# Fitting a minibinder to the bS18 alanine N-acetyltransferase

A loop tryptophan, accompanied by several tyrosines, marks the binding site on this target, the [ribosomal protein bS18]-alanine N-acetyltransferase from Burkholderiales.

Target sequence: MNAVVSPSTPPEPGPGPDDARLQRLVLVNAADELRLRDLMDIETASYTHPWTRGNFADSVHNGYLVELLMAGERILGYFVAMKGVGEVHLLNITVAPDQRGQGWSRVMLDALALWSRGEGAQQLWLEVRQSNDRARAIYERYGFQVVGERKRYYPVSWTKREDAIVMSLDLQTPALPAA

Starting binder, 94 residues: MMKFSVKNKEELKEAVKKIAKEAKKKAEEFEKNMKSPSVIGIIRDENGNPIPLEEVAKLLKEELKDVPQIKASIVRLPDGSAKIILMIVYPQVQ

Predicted structure:
Amino acid sequence: MNAVVSPSTPPEPGPGPDDARLQRLVLVNAADELRLRDLMDIETASYTHPWTRGNFADSVHNGYLVELLMAGERILGYFVAMKGVGEVHLLNITVAPDQRGQGWSRVMLDALALWSRGEGAQQLWLEVRQSNDRARAIYERYGFQVVGERKRYYPVSWTKREDAIVMSLDLQTPALPAA
Amino acid sequence: MMKFSVKNKEELKEAVKKIAKEAKKKAEEFEKNMKSPSVIGIIRDENGNPIPLEEVAKLLKEELKDVPQIKASIVRLPDGSAKIILMIVYPQVQ
Repeated sequence: MNAVVSPSTPPEPGPGPDDARLQRLVLVNAADELRLRDLMDIETASYTHPWTRGNFADSVHNGYLVELLMAGERILGYFVAMKGVGEVHLLNITVAPDQRGQGWSRVMLDALALWSRGEGAQQLWLEVRQSNDRARAIYERYGFQVVGERKRYYPVSWTKREDAIVMSLDLQTPALPAA
Repeated sequence: MMKFSVKNKEELKEAVKKIAKEAKKKAEEFEKNMKSPSVIGIIRDENGNPIPLEEVAKLLKEELKDVPQIKASIVRLPDGSAKIILMIVYPQVQ
């Protein structure tokens, strides 16, 4: 080890990973509007066919679960889920590109699964591009099982589509508390 | 927002069909320009009985089977009505 100088940029000031917290997006003030803008930067950087700002605003106003994983004012990731009859659908789960590979998707999945069980859901559903092997492996390891596919579902280009893989997690009824 | 008052299962079926038809029309526009707001419908029973949410879910599943990008959510309102929310999106799962 060269002891003369280890050139290091000091860690960025602000909260570290231990300070990450989930925060619901409610869009009732200017701070939430700025968070939505920042969310949209991540969304457009993450996908070839990103959701629109209106899709997120509609999700909030329709009462869907829209959660931001925050470290200070920085968005590490976010998810959107909607409740059906006896089930929950995960519609969007995204980790900021510079935050990938650090387990943040599992943090958000744990929170969603807990919430879904509390809502009485028996199943948690998601759909993912057939080509997205990494995501599929993450969700299989988490406990999701492949239950079907949708042919030519996702746009790839203006003339081409790719299949979706449909996955489901069995949430089981909550256990009765030990007496 | 679409609002319906129904007195029997046939009128419930027709109300669900109309809500789904509006969402299908918007899904066609979404495929062209990527802009689509949610479609919201509220269905109440004329006699104040609770709307059977499982029947609404079954009807929506049949009506939307060929348009899976339409995501359906059903909420029971305090007066027993069903609020149907149809959002047109392709899920983004990383």

All structures and outcomes here are computed predictions, untested by experiment. Mutations are always in the binder, and each mutant is compared with the baseline, the best design up to that point.

## The C-terminal tail and its surroundings

Problem: What does P68A/I85Y/Q92L do to the interaction? Binder Pro68 rests on target Arg150 and Tyr153, and Ile85 on target Asn62 and Tyr64. Binder Gln92 lies against target Tyr47, Trp51 and Asn92, hydrogen-bonding to the His49 backbone.

Solution: The predicted interaction loosens greatly. Leu92 keeps its backbone pairing with target Leu91 and Ile93 but cannot bond to His49. Ala68 loses a backbone bond to Tyr153, and Tyr85 additionally reaches target Asp58. Lost hydrogen bonds may be responsible, though no single mutation can be blamed.

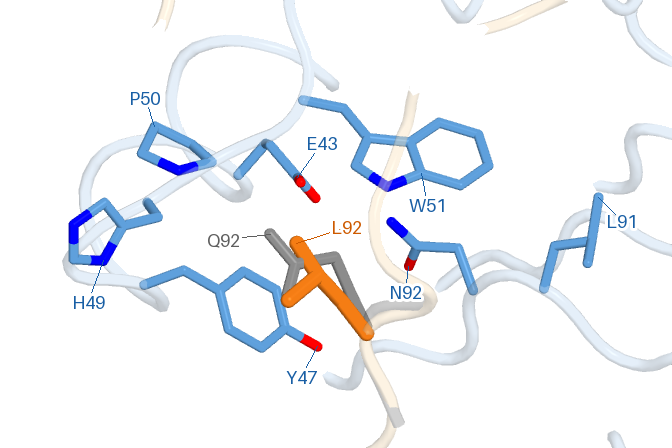
Q92L, old side chain gray and new orange, with target residues including Tyr47, His49 and Trp51 in blue. Dashes in these pictures mark polar contacts in a single prediction; only those that persist from model to model count as bonds in the text.

Problem: Is predicted binding gained or reduced with I85H/Q92W, which replaces the same isoleucine by target Tyr64 and glutamine by target Trp51?

Solution: Neither; predicted binding is about unchanged, so the baseline stays. His85 hydrogen-bonds to target Asn62 and Tyr64. Trp92 retains the His49 bond and reaches target Arg129 and Tyr154. Position 92 seems to accept bulk, perhaps provided the side chain can donate a hydrogen bond.

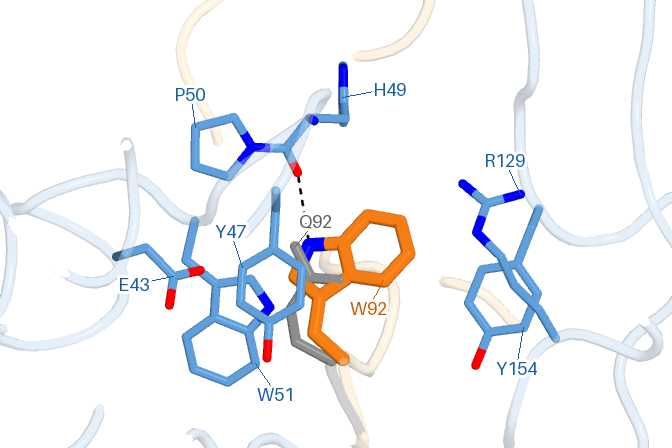
Q92W with target Tyr47, His49, Trp51, Arg129 and Tyr154.

## The rim of the site

Problem: Binder Met34, in a loop, only grazes target Thr52. If M34R were the only difference, would modelled binding remain the same?

Solution: No, it is predicted to increase, and M34R joins the baseline. Arg34 merely brushes target His49, Thr52 and Pro155, so contacts do not explain the gain. A charged side chain may simply suit this peripheral spot.

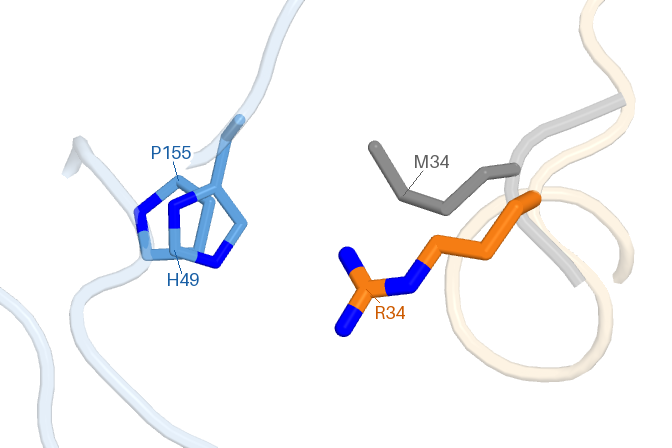
M34R with target His49 and Pro155.

Problem: How does K71R alter the interaction? Binder Lys71, on strand 3, lies against target Met82 and Leu91, salt-bridges to Glu127 and hydrogen-bonds to Tyr153, close to the like-charged Arg150.

Solution: The modelled interaction is diminished. Arg71 keeps the polar contacts but leaves Met82 and Leu91. Lysine's slimmer chain probably fits that hydrophobic patch better while still delivering the charge.

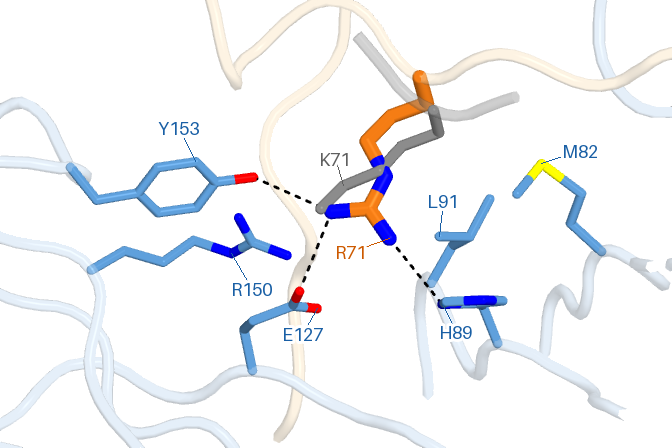
K71R with target Met82, Leu91, Glu127, Arg150 and Tyr153.

Problem: Is S38N/P50L/I74V predicted to bind more weakly or more strongly? Binder Ser38, on strand 2, hydrogen-bonds to target Asn62. Binder Pro50 has no stable contact, and Ile74 skims target Lys83 and Val85.

Solution: More strongly, the prediction says, and all three are carried forward. Asn38 keeps the Asn62 bond and also leans on target Asp58, while Leu50 and Val74 make no lasting contact. Elsewhere, binder Glu54 meets target Val85 and binder Lys61 pairs with target Glu87. Any of these changes could contribute.

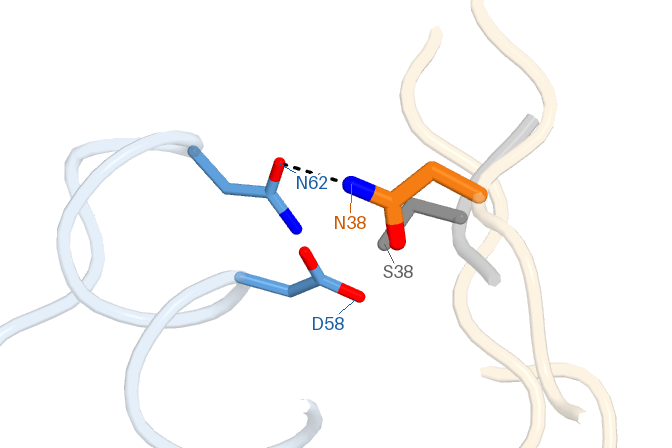
S38N with target Asp58 and Asn62.

## Positions set back from the target

Problem: Binder Ile51, in a loop, and Lys83, on strand 4, have no stable target contact. Is I51L/K83V a good idea or a bad one for predicted binding?

Solution: A bad one; computed binding drops. Neither new side chain engages the target, so the interface offers no explanation.

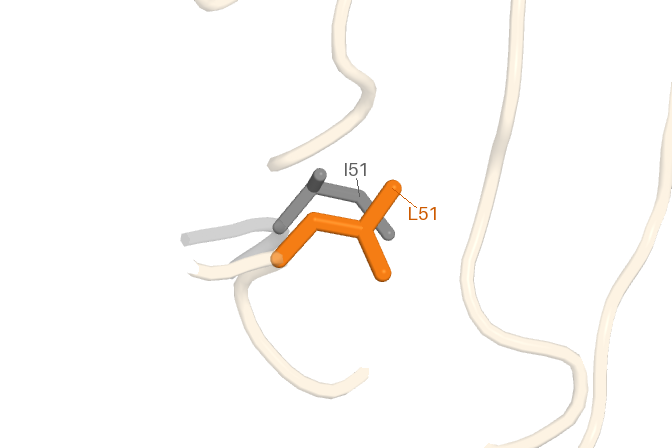
I51L, with no target residue near enough to draw.

Problem: What does V56I/I70L/V75E do to the interaction? Binder Val56, on helix 2, and Ile70 and Val75, on strand 3, all stand clear of the target.

Solution: It is predicted to loosen it. The replacements also stand clear, but binder Lys61 loses target Glu87 and Lys71 slips off target Leu91. Altered packing within the binder may be shifting its contact face.

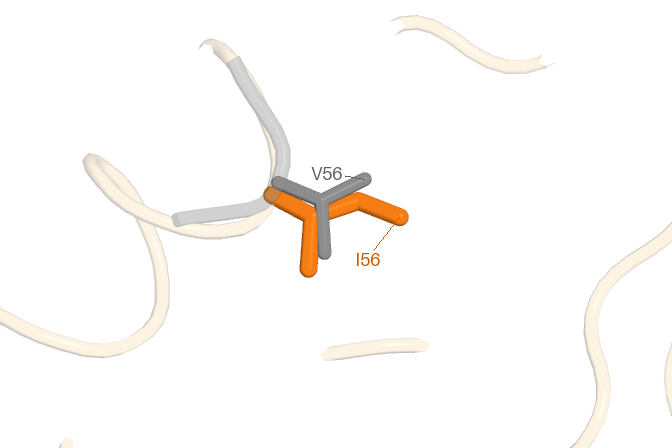
V56I, with no target residue in range.

Problem: Is modelled binding gained or reduced with I40T? Binder Ile40, on strand 2, has no lasting target contact.

Solution: Predicted binding is sharply reduced. Thr40 just grazes target Asn62, and binder Glu54 leaves target Val85. A smaller, polar residue might support the sheet less well in this baseline, but contacts explain little.

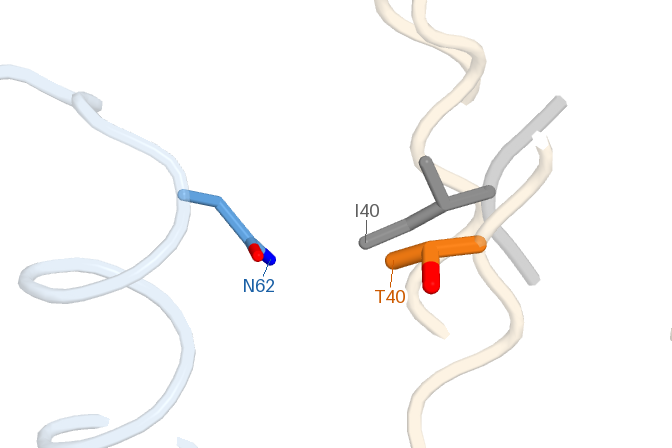
I40T with target Asn62.

## Charges along the helices

Problem: Would computed binding remain the same with E31I/V75E/K83V? Binder Glu31, on helix 1, salt-bridges to target Arg161, whereas Val75 and Lys83 make no stable contact.

Solution: No, the model has it falling steeply. Ile31 cannot form the bridge, Glu75 only brushes target Lys83, and Val83 stays clear. The lost bridge is only one suspect, since V75E and K83V each appear in an earlier mutant predicted to bind more weakly.

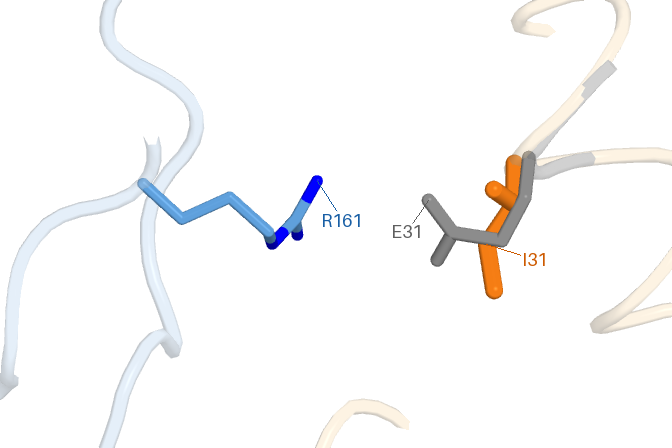
E31I with target Arg161.

Problem: How does A57K alter the interaction? Binder Ala57, on helix 2, sits against target Val85.

Solution: The computed interaction is greatly diminished. Lys57 hydrogen-bonds to the Val85 backbone and salt-bridges to target Glu87, but binder Lys61 loses its own bridge there. One pairing replaces another, and the long side chain probably spoils a close nonpolar fit.

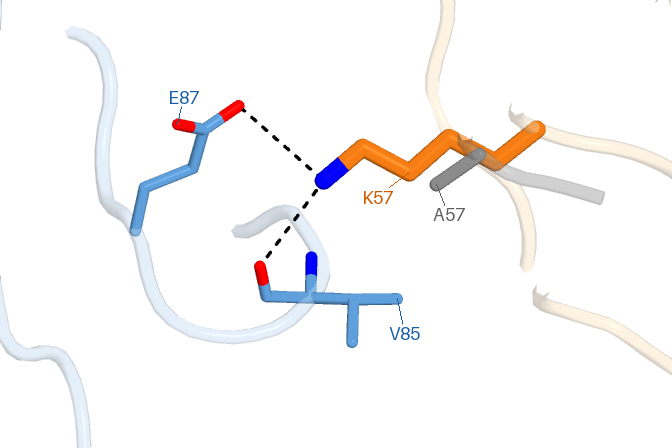
A57K with target Val85 and Glu87.

## The sheet and the entry to the tail

Problem: Is K65R/I88F predicted to bind more weakly or more strongly? Binder Lys65, in a loop, has no stable contact, and Ile88, on strand 4, skims target Asn55.

Solution: Stronger binding is expected, and both mutations enter the baseline. Arg65 stays clear and Phe88 still only skims Asn55. Binder Gln69 now lies on target Tyr153 and bonds to its backbone, while the salt bridges from binder Glu31 and Lys61 disappear. The benefit is probably indirect.

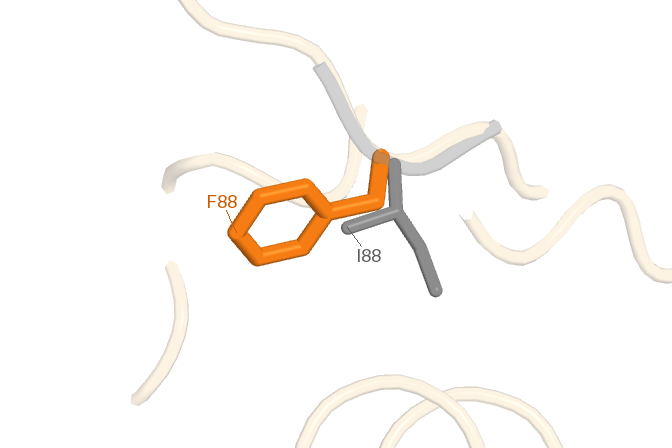
I88F, with no target residue close enough to show.

Problem: Is I40T/R44Y/I70L a good idea or a bad one? Binder Ile40 now grazes target Asn62, while Arg44 and Ile70 have no lasting contact.

Solution: Neither, really; predicted binding holds steady and the baseline stays. None of the new residues engages the target. The earlier cost of I40T evidently depends on context, with either its companions or the newer baseline perhaps compensating.

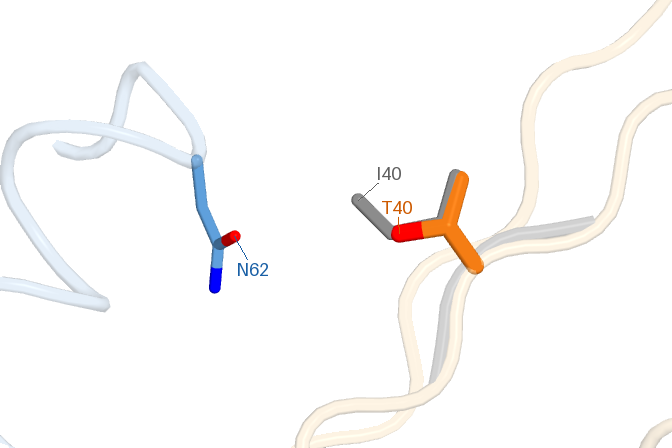
I40T with target Asn62.

Problem: What does N38H do to the interaction? Binder Asn38 leans on target Asp58 and hydrogen-bonds to Asn62.

Solution: It loosens the modelled interaction greatly. His38 loses the bond and hardly reaches Asp58, and binder Gln69 leaves target Tyr153. Serine and asparagine both make the Asn62 bond, so the ring is probably the wrong size or shape.

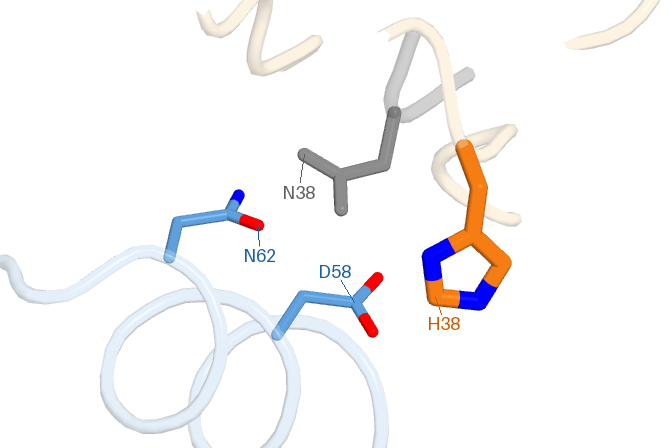
N38H with target Asp58 and Asn62.

Problem: Is modelled binding gained or reduced with K71L/V89T? Binder Lys71 contacts target Met82, Leu91, Glu127 and Tyr153, and binder Val89 rests on target Trp51.

Solution: Reduced, and heavily, in the prediction. Thr89 adds a hydrogen bond to Trp51, but Leu71 retains only Leu91. Losing the charged tip that pairs with Glu127 is a plausible cause, though the two mutations are not separated.

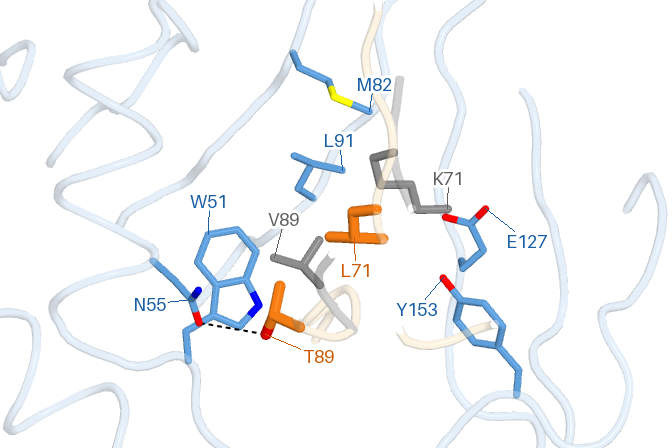
K71L/V89T with target Trp51, Met82, Leu91, Glu127 and Tyr153.

Problem: Would computed binding remain the same with K71E/P91H? Besides Lys71 and its bridge to target Glu127, this replaces binder Pro91, nestled among target Leu91, Glu127, Tyr153 and Tyr154.

Solution: No, a large decrease is predicted. Glu71 touches only Leu91 and puts a negative charge where Glu127 had a positive partner. His91 makes backbone bonds to both tyrosines but no longer packs against them. Either change could be costly.

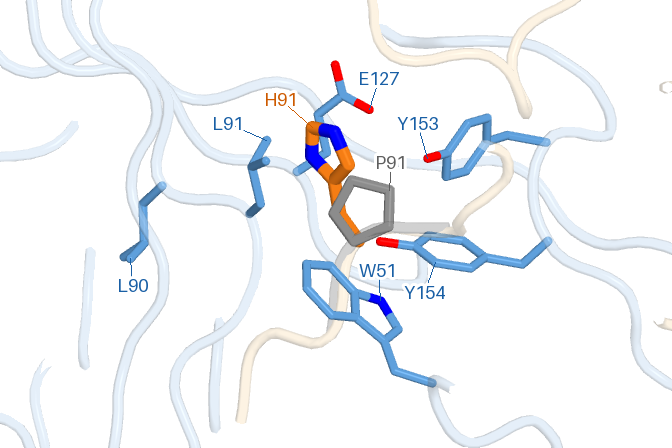
P91H with target Trp51, Leu91, Glu127, Tyr153 and Tyr154.

## The whole interface

The best design carries M34R/S38N/P50L/K65R/I74V/I88F. Its interface is confidently modelled, and it is predicted to bind far better than the starting binder.

Final sequence: MMKFSVKNKEELKEAVKKIAKEAKKKAEEFEKNRKSPNVIGIIRDENGNLIPLEEVAKLLKEELRDVPQIKASVVRLPDGSAKIILMFVYPQVQ

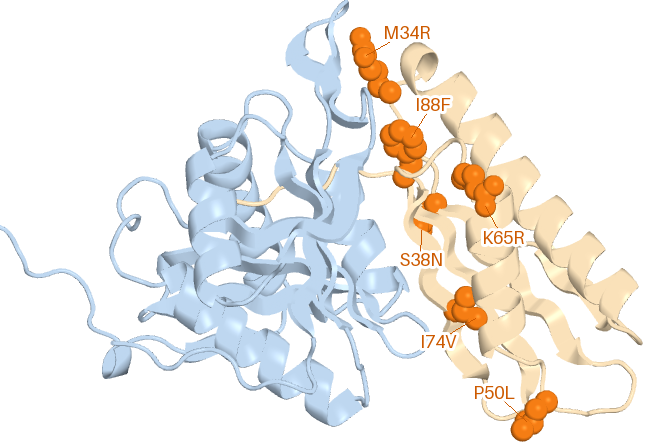
The final complex, target pale blue and binder pale orange, with changed side chains as orange spheres.

The predicted interface rests on the binder's tail, Val89 to Gln94. It covers target Trp51 and Tyr154, pairs backbones with target Leu91 and Ile93, and sets Val93 among target Leu126, Val128 and Tyr139. Tyr90, Val93 and Gln94 are never mutated, so their preferences remain untested. Binder Ile85 and Met87 add packing on target Tyr64.

The predictions favor lysine at binder position 71, combining hydrophobic packing with a charge for target Glu127. They also favor a small polar residue at 38 for target Asn62 and alanine at 57 against target Val85. More tentatively, they favor proline at 91 and a hydrogen-bond donor at 92.

They argue against histidine at 38, lysine at 57 and replacing Lys71, even with arginine. A new salt bridge is no guarantee of a predicted gain, and positions away from the target can move the outcome in either direction.